# Reading an antibody interface with an OB-fold protein

The target is an OB-fold domain-containing protein from Pseudomonadota. Its modelled binding site spans the end of a helix, several strands and nearby loops.

Target sequence: MNHELGPEAQFFAFLKQGKFMLQRHRTSHDHVFYPRALHARGTMDDFEWVEASGDGVVYSCTHMRRPAERGGDYTIALIDLAEGPRILSRLVDVEPERVSIAMPVRATILTRSWSSAEPDCPVVAFTPLAPPAPSQGDRS

Starting antibody Fv: VH: QITLKESGPTLVKPTQTLTLTCTVSGFSLTDDIVNWIRQPPGKALEWLGVIYGDGDKDYNAAFMSRLTITKDNSKNQVVLTMNNMDPVDTATYYCARANHTYVPKPLDYWGQGTLVTVSS VL: DIQMTQSPSSLSASVGDRVTITCKASQDVGYNLAWYQQKPGKAPKLLIYDALRRFTGVPDRFSGSGYGTDFTFTISSLQPEDIATYFCQQLPSLPRTFGQGTKLEIK

The predicted pose of the binder on its target:
Amino acid sequence: MNHELGPEAQFFAFLKQGKFMLQRHRTSHDHVFYPRALHARGTMDDFEWVEASGDGVVYSCTHMRRPAERGGDYTIALIDLAEGPRILSRLVDVEPERVSIAMPVRATILTRSWSSAEPDCPVVAFTPLAPPAPSQGDRS
Amino acid sequence: QITLKESGPTLVKPTQTLTLTCTVSGFSLTDDIVNWIRQPPGKALEWLGVIYGDGDKDYNAAFMSRLTITKDNSKNQVVLTMNNMDPVDTATYYCARANHTYVPKPLDYWGQGTLVTVSS
Amino acid sequence: DIQMTQSPSSLSASVGDRVTITCKASQDVGYNLAWYQQKPGKAPKLLIYDALRRFTGVPDRFSGSGYGTDFTFTISSLQPEDIATYFCQQLPSLPRTFGQGTKLEIK
């Protein structure tokens, strides 16, 4: 990887390779997300790129309504990664009423950004690890 | 339909260089990822290395001193070169694809394999 | 390197039997485990990824379970065409490593 790129640009270069990468402190082994200048400015020589396991659990989620002509409805979630960081992302391939807190999810890399300005930028999203359980009837 | 096919020599003498070509169809080498794996007769599979869509590579440290993986996106070909072959390198050699969207990336399509025998 | 140890190394069962194969990783791999089927003289085929997800076109009788270091692969009702060697693979650690395989035969 070209280390002359800023951390955010490096992260997206990894995504184009199909790698969801996190920064890990070389000494403490703590993982961080937000590959931003703050980490690159002060102590970032102390960090290394490591590939994420792809494992996470849903901490919280919100269903967003959107007209079909603007891409349709989608689910936003905070995902607790197995490595520690909590990240904002989307849940895909699941109906919003079947999403539950602590539900196991797996990372996937989508080939399109949600931004109309950068439609070919890859993004990380999450899918249910197991097929969603059948609806439990009217237990809402 | 996704296919991969290995081609190259089936007999190599000790110390010679092996060159195998994996010809792919049904997917783009600019996006998806190709791995090389070998299986000695009656033994477990051994991962050799991988080449990514952007041309970056990872090699098994046990082989990296004599292993090179390259590709030509326009010819749909991935090439394995392994120097200084030894009879212990006798194995069936496979190329296999991983879709770049998986995290992490299982080997979802494999070539049929080619047996390479290294003997005098 | 992460070592993958399968049990048993070989297995003989009757059509209709439930077959269980285990795989143990030397280090925690989370859900990052795949199962492959390799029929005699043929290339491996992916059956299960992410420890429990079936790949496209894989029959429902094949399933996987487990987390961390201990994984199980199950054929719920053995069919004659299931004669093969089955093996696991850990992901994402480099080098990628495979179990030694379990040879399955019909009685």

Residues are numbered sequentially along each chain, not by an antibody scheme. All structures and binding effects here are computed rather than measured, and may be mistaken.

## Step 1

What happens when light-chain Tyr31 changes to Phe?

Predicted binding is reduced, so Tyr stays. This CDR-L1 residue rests against target Asp55 and Leu129 and hydrogen-bonds to Asp55 through its backbone. Phe lacks only the hydroxyl, so these contacts do not explain the loss, and the variant's placement is uncertain.

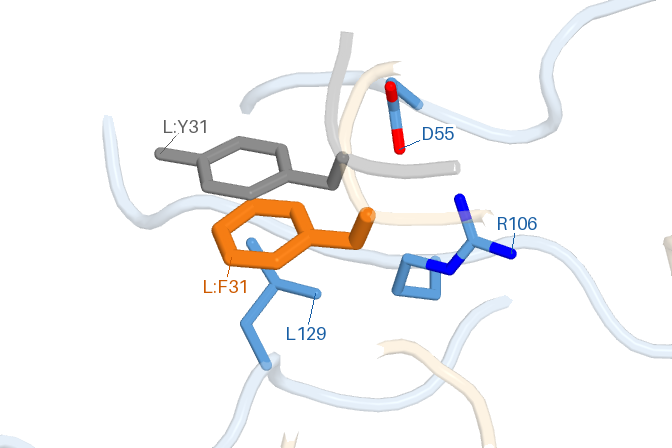
Light-chain Tyr31 to Phe, with the old side chain gray, the new one orange, and target Asp55, Arg106 and Leu129 blue. Throughout, dashed lines are the polar contacts of just the one model drawn; the text goes by what most predictions agree on, which may be fewer bonds.

## Step 2

How does light-chain Asp50 to Ser fare?

It is expected to hurt greatly and is dropped. Asp50, in CDR-L2, lies against target Arg106 and forms a salt bridge with it. The variant has no reliable pose, but losing that charge pairing is a likely cause.

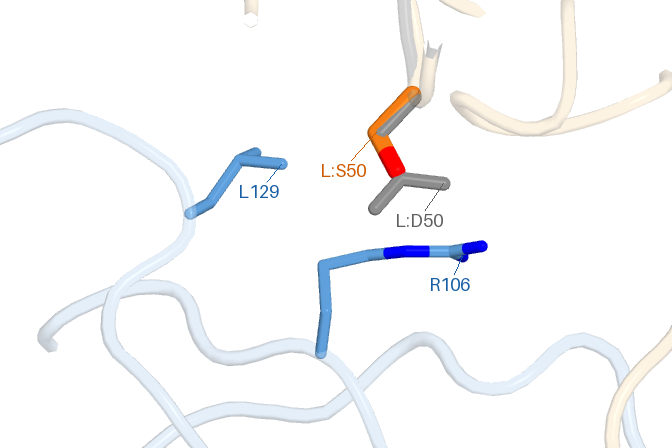
Light-chain Asp50 to Ser, overlaid on the earlier pose beside target Arg106 and Leu129.

## Step 3

What does heavy-chain Tyr52 to His do?

The predicted effect is negative, and Tyr remains. Its ring, in CDR-H2, packs against target Lys19. The new contacts are uncertain, but the smaller, more polar His may cover the lysine's hydrocarbon stretch less well.

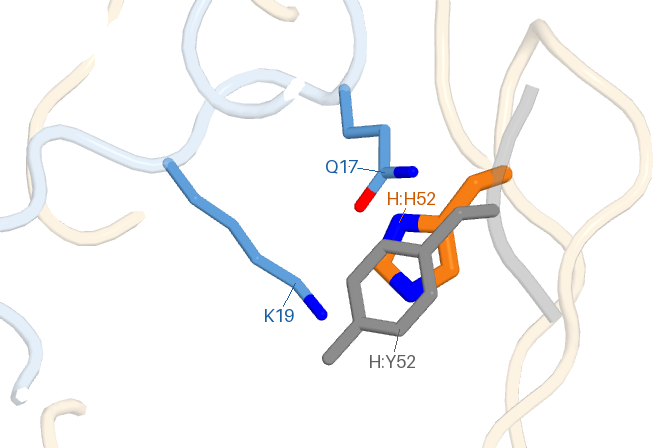
Heavy-chain Tyr52 to His, near target Gln17 and Lys19.

## Step 4

What follows from changing light-chain Asn32 to Tyr?

The variant is a far poorer predicted binder and is set aside. Asn32, in CDR-L1, hydrogen-bonds to target Arg106 and the backbone of target Ser53. A bulky ring probably cannot reproduce the small amide's geometry, though Tyr cannot be placed reliably.

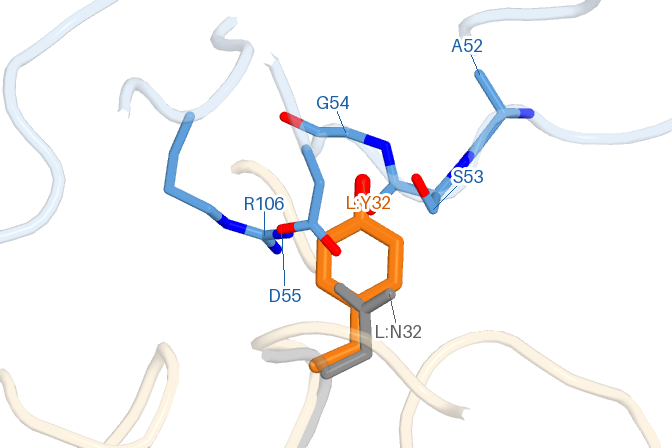
Light-chain Asn32 to Tyr, overlaid on the earlier pose near target Ser53, Asp55 and Arg106.

## Step 5

How does heavy-chain Tyr52 to Val affect the design?

Predicted binding is sharply reduced, so Tyr stays. No dependable pose emerges, but Val may be too short to cover target Lys19. Together with His, it suggests that neither a smaller ring nor hydrophobicity alone is enough.

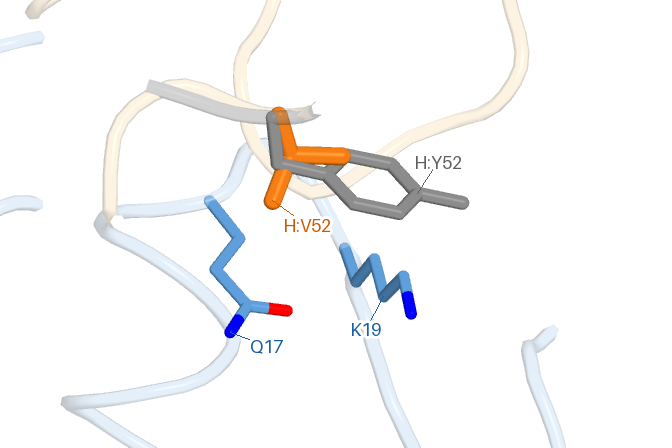
Heavy-chain Tyr52 to Val, overlaid on the earlier pose beside target Gln17 and Lys19.

## Step 6

What if heavy-chain Asp56 to Ser is combined with heavy-chain Val103 to Lys?

The pair is predicted to be very harmful, and neither is kept. Asp56, in CDR-H2, only grazes target Gln17. Val103, in CDR-H3, nestles among target Phe20, Ala107, Thr108 and Ile109, while its backbone hydrogen-bonds to target Arg106. Burying a charge in that largely nonpolar patch could be costly, but the new pose is unresolved and the mutations' effects cannot be separated.

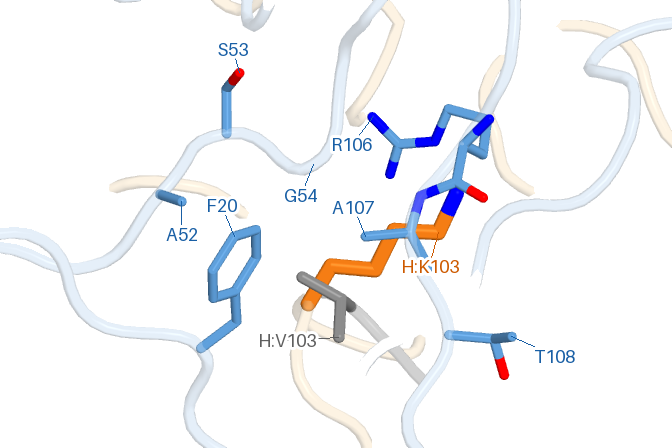
Heavy-chain Val103 to Lys, overlaid on the earlier pose near target Phe20, Arg106, Ala107 and Thr108.

## Step 7

What comes of heavy-chain Val103 to Gln alone?

The predicted effect is strongly negative, so Val remains. Gln is uncharged but longer and more polar. Although its contacts are uncertain, the result suggests that the patch around target Phe20 and Ile109 prefers a compact hydrophobic group.

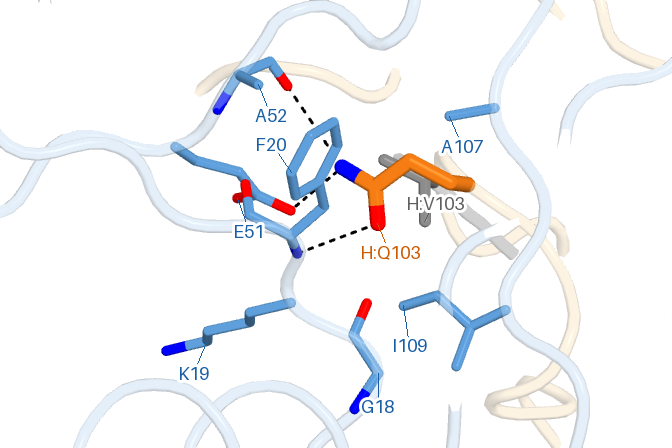
Heavy-chain Val103 to Gln, near target Phe20, Ala107 and Ile109.

## Step 8

How does heavy-chain Gly53 to Ile fare?

It is expected to help and joins the best design so far. Gly53, in CDR-H2, has no lasting target contact, whereas Ile packs against target Gln17. Heavy-chain Asp54 now hydrogen-bonds to Gln17 through its backbone instead of its side chain, and heavy-chain Asp58 loses its salt bridge to target Lys19. The added packing plausibly outweighs that loss.

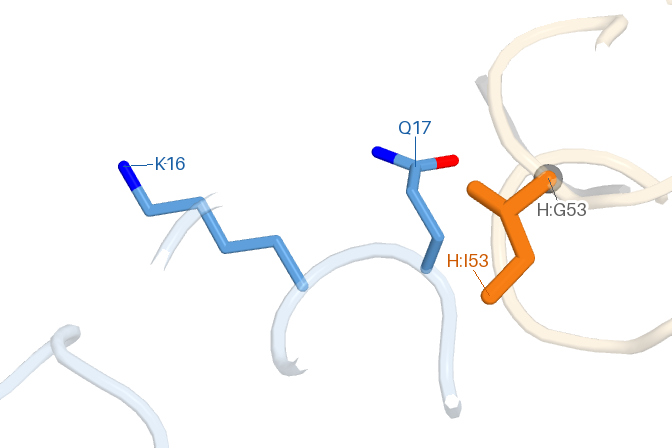
Heavy-chain Gly53 to Ile, beside target Lys16 and Gln17.

## Step 9

What does light-chain Asp50 to Tyr do?

Predicted binding is greatly reduced, and Asp stays. Tyr has no trustworthy pose and, like Ser, cannot form a salt bridge with target Arg106. Losses with both small and large neutral residues point to the charge as important.

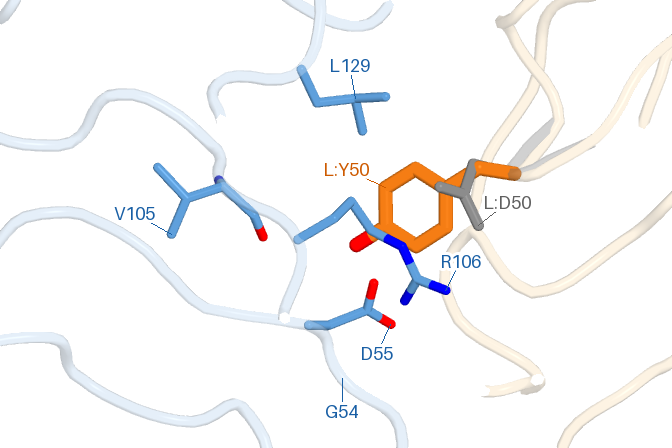
Light-chain Asp50 to Tyr, overlaid on the earlier pose near target Asp55, Arg106 and Leu129.

## Step 10

What happens when heavy-chain Gly55 changes to Asp?

The mutation is predicted to be harmful and is dropped. Neither residue at this CDR-H2 position steadily touches the target, but heavy-chain Asp54 loses its backbone hydrogen bond to target Gln17. Gly may permit a loop shape that Asp disfavors.

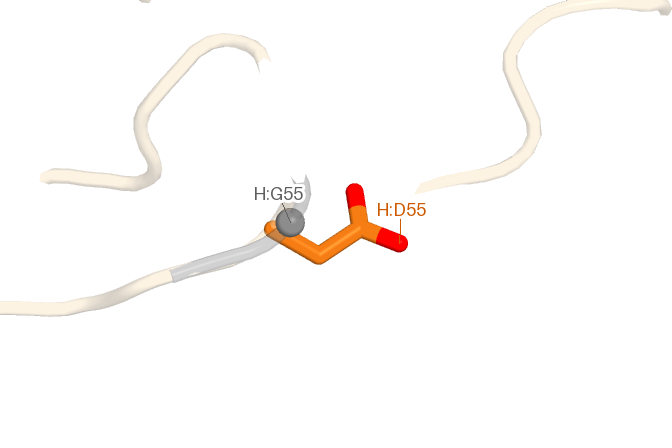
Heavy-chain Gly55 to Asp, with no target residue close enough to draw.

## Step 11

How does heavy-chain Thr101 to Ile affect the design?

It gives a much poorer predicted binder and is not kept. Thr101, in CDR-H3, packs against target Ile109, and its backbone hydrogen-bonds to target Thr108 and the Ile109 backbone. The larger, nonpolar Ile may disturb this close pairing, though its placement is unclear.

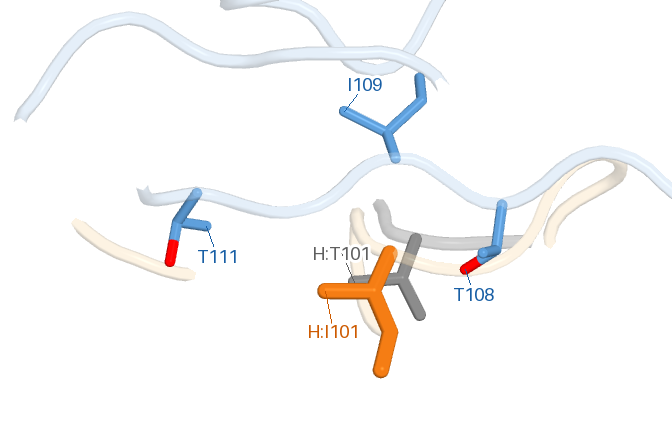
Heavy-chain Thr101 to Ile, near target Thr108, Ile109 and Thr111.

## Step 12

What follows from heavy-chain Tyr52 to Thr?

It is expected to hurt badly, so Tyr remains. The pose is uncertain, but Thr, like Val, is short and branched. Both cost more than His, consistent with target Lys19 favoring a broad ring.

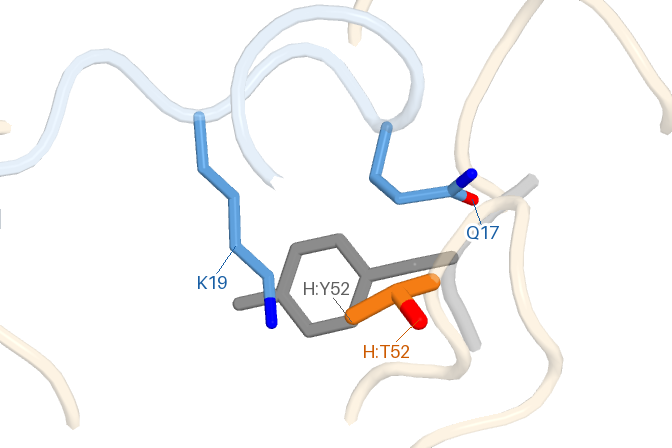
Heavy-chain Tyr52 to Thr, overlaid on the earlier pose beside target Gln17 and Lys19.

## Step 13

What if heavy-chain Ile53 changes to Thr?

The predicted effect is strongly negative, and Ile stays. Thr trades packing on target Gln17 for a hydrogen bond to the backbone of target Lys16. Heavy-chain Asp58 regains its salt bridge, but heavy-chain Asp54 loses its backbone bond to Gln17, and light-chain Arg53 stops packing against target Leu129. The new polar contacts apparently do not compensate.

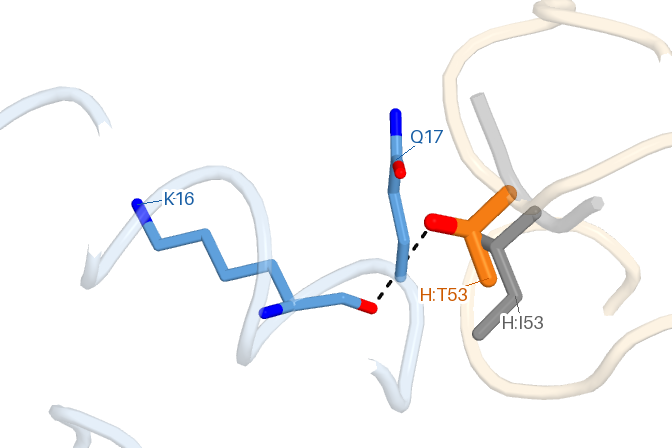
Heavy-chain Ile53 to Thr, beside target Lys16 and Gln17.

## Step 14

What comes of heavy-chain Ile33 to Thr?

Predicted binding is much reduced, so Ile is retained. This CDR-H1 residue only brushes target Gln17, and the variant cannot be positioned with confidence. The contacts leave the loss unexplained; Ile33 might support the neighboring loops.

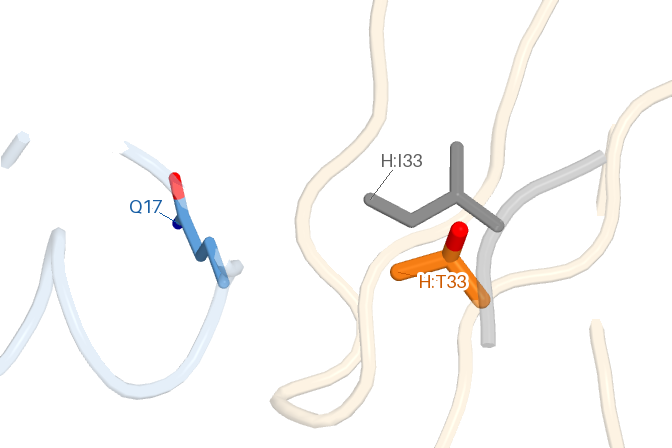
Heavy-chain Ile33 to Thr, near target Gln17.

## Step 15

How do heavy-chain Ile33 to Leu and light-chain Asn32 to Gln fare together?

They are predicted to be very harmful, and both are dropped. Leu, like Ile, scarcely meets target Gln17. Light-chain Asn32 by now hydrogen-bonds to target Asp55 as well as Arg106 and the Ser53 backbone, whereas the longer Gln merely rests against Ser53. Those lost bonds are a plausible cause, but Leu may contribute too.

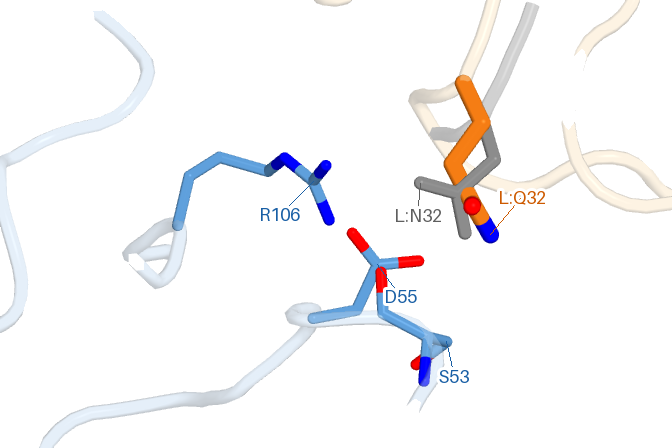
Light-chain Asn32 to Gln, near target Ser53, Asp55 and Arg106.

## Step 16

What happens when heavy-chain His100 to Ile accompanies heavy-chain Thr101 to Ser?

Predicted binding is improved, and both CDR-H3 mutations enter the best design so far. His100 lies against target Thr111, while Ile packs against target Gly18. Ser101 keeps the backbone bonds to target Thr108 and Ile109, and replaces packing on Ile109 with a side-chain hydrogen bond to its backbone. The backbone of heavy-chain Ile53 also gains a bond to target Gln17. The loop may fit more snugly, but neither mutation can be credited alone.

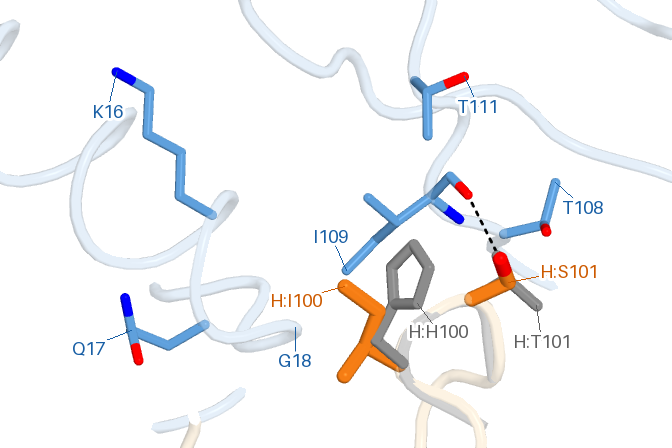
Heavy-chain His100 to Ile and Thr101 to Ser, near target Gly18, Thr108, Ile109 and Thr111.

## Step 17

What does heavy-chain Asp54 to Lys do?

The predicted effect is positive, and Lys is kept. Like Asp, it packs against target Gln17 and bonds to it through its backbone. Around Gln17, heavy-chain Tyr52 adds packing, heavy-chain Gly55 adds a backbone hydrogen bond, and the bond from heavy-chain Ile53 becomes backbone-to-backbone. Heavy-chain Ser101 loses its side-chain bond to target Ile109, and heavy-chain Lys105 its salt bridge to target Glu51. Since Lys54 forms no salt bridge, the benefit may come from CDR-H2 settling around Gln17.

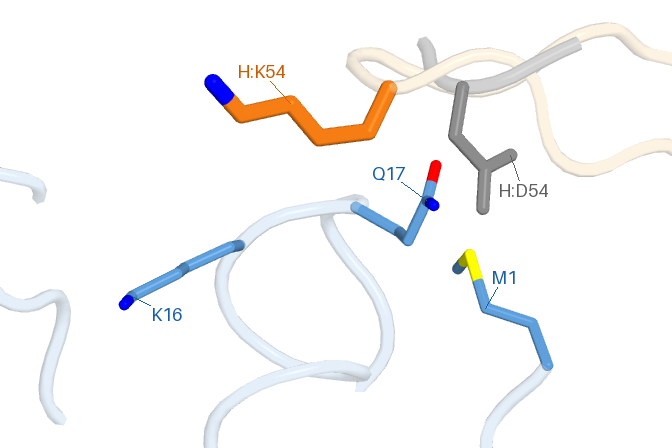
Heavy-chain Asp54 to Lys, near target Met1, Lys16 and Gln17.

## The best design overall

The design from step 17 carries heavy-chain Gly53 to Ile, Asp54 to Lys, His100 to Ile and Thr101 to Ser. It is a far better predicted binder than the start, with moderate confidence in its modelled interface.

Final sequence: VH: QITLKESGPTLVKPTQTLTLTCTVSGFSLTDDIVNWIRQPPGKALEWLGVIYIKGDKDYNAAFMSRLTITKDNSKNQVVLTMNNMDPVDTATYYCARANISYVPKPLDYWGQGTLVTVSS VL: DIQMTQSPSSLSASVGDRVTITCKASQDVGYNLAWYQQKPGKAPKLLIYDALRRFTGVPDRFSGSGYGTDFTFTISSLQPEDIATYFCQQLPSLPRTFGQGTKLEIK

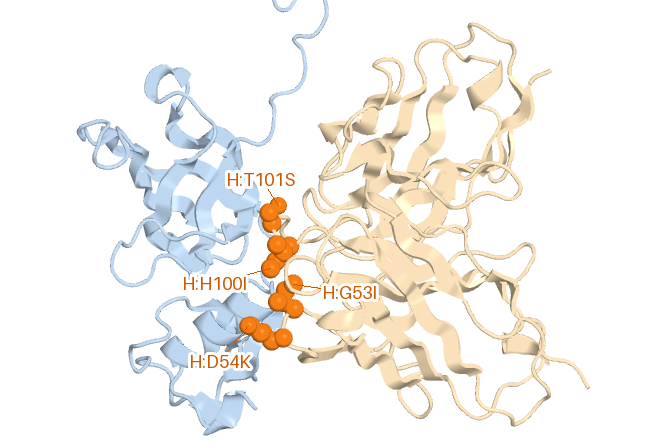
The final complex, with the target pale blue, the binder pale orange and side chains that differ from the start as orange spheres.

## What this target wants from a binder

Around target Gln17 and Lys19, the predictions favor a large aromatic ring at heavy-chain 52, hydrophobic Ile at 53, Lys over Asp at 54 and Gly at 55, with heavy-chain Ile33 preserved nearby. In CDR-H3, they favor compact, nonpolar Val103 against target Phe20 and Ile109, and the heavy-chain Ile100 and Ser101 pair, with backbone bonding to the target strand intact.

On the light chain, they favor a negative charge at 50 facing target Arg106, the short amide of Asn32, and Tyr over Phe at 31.

The changes predicted to be worth avoiding include shrinking heavy-chain Tyr52, making heavy-chain 53 or 103 polar, putting Ile at heavy-chain 101, enlarging light-chain Asn32 and neutralizing light-chain Asp50.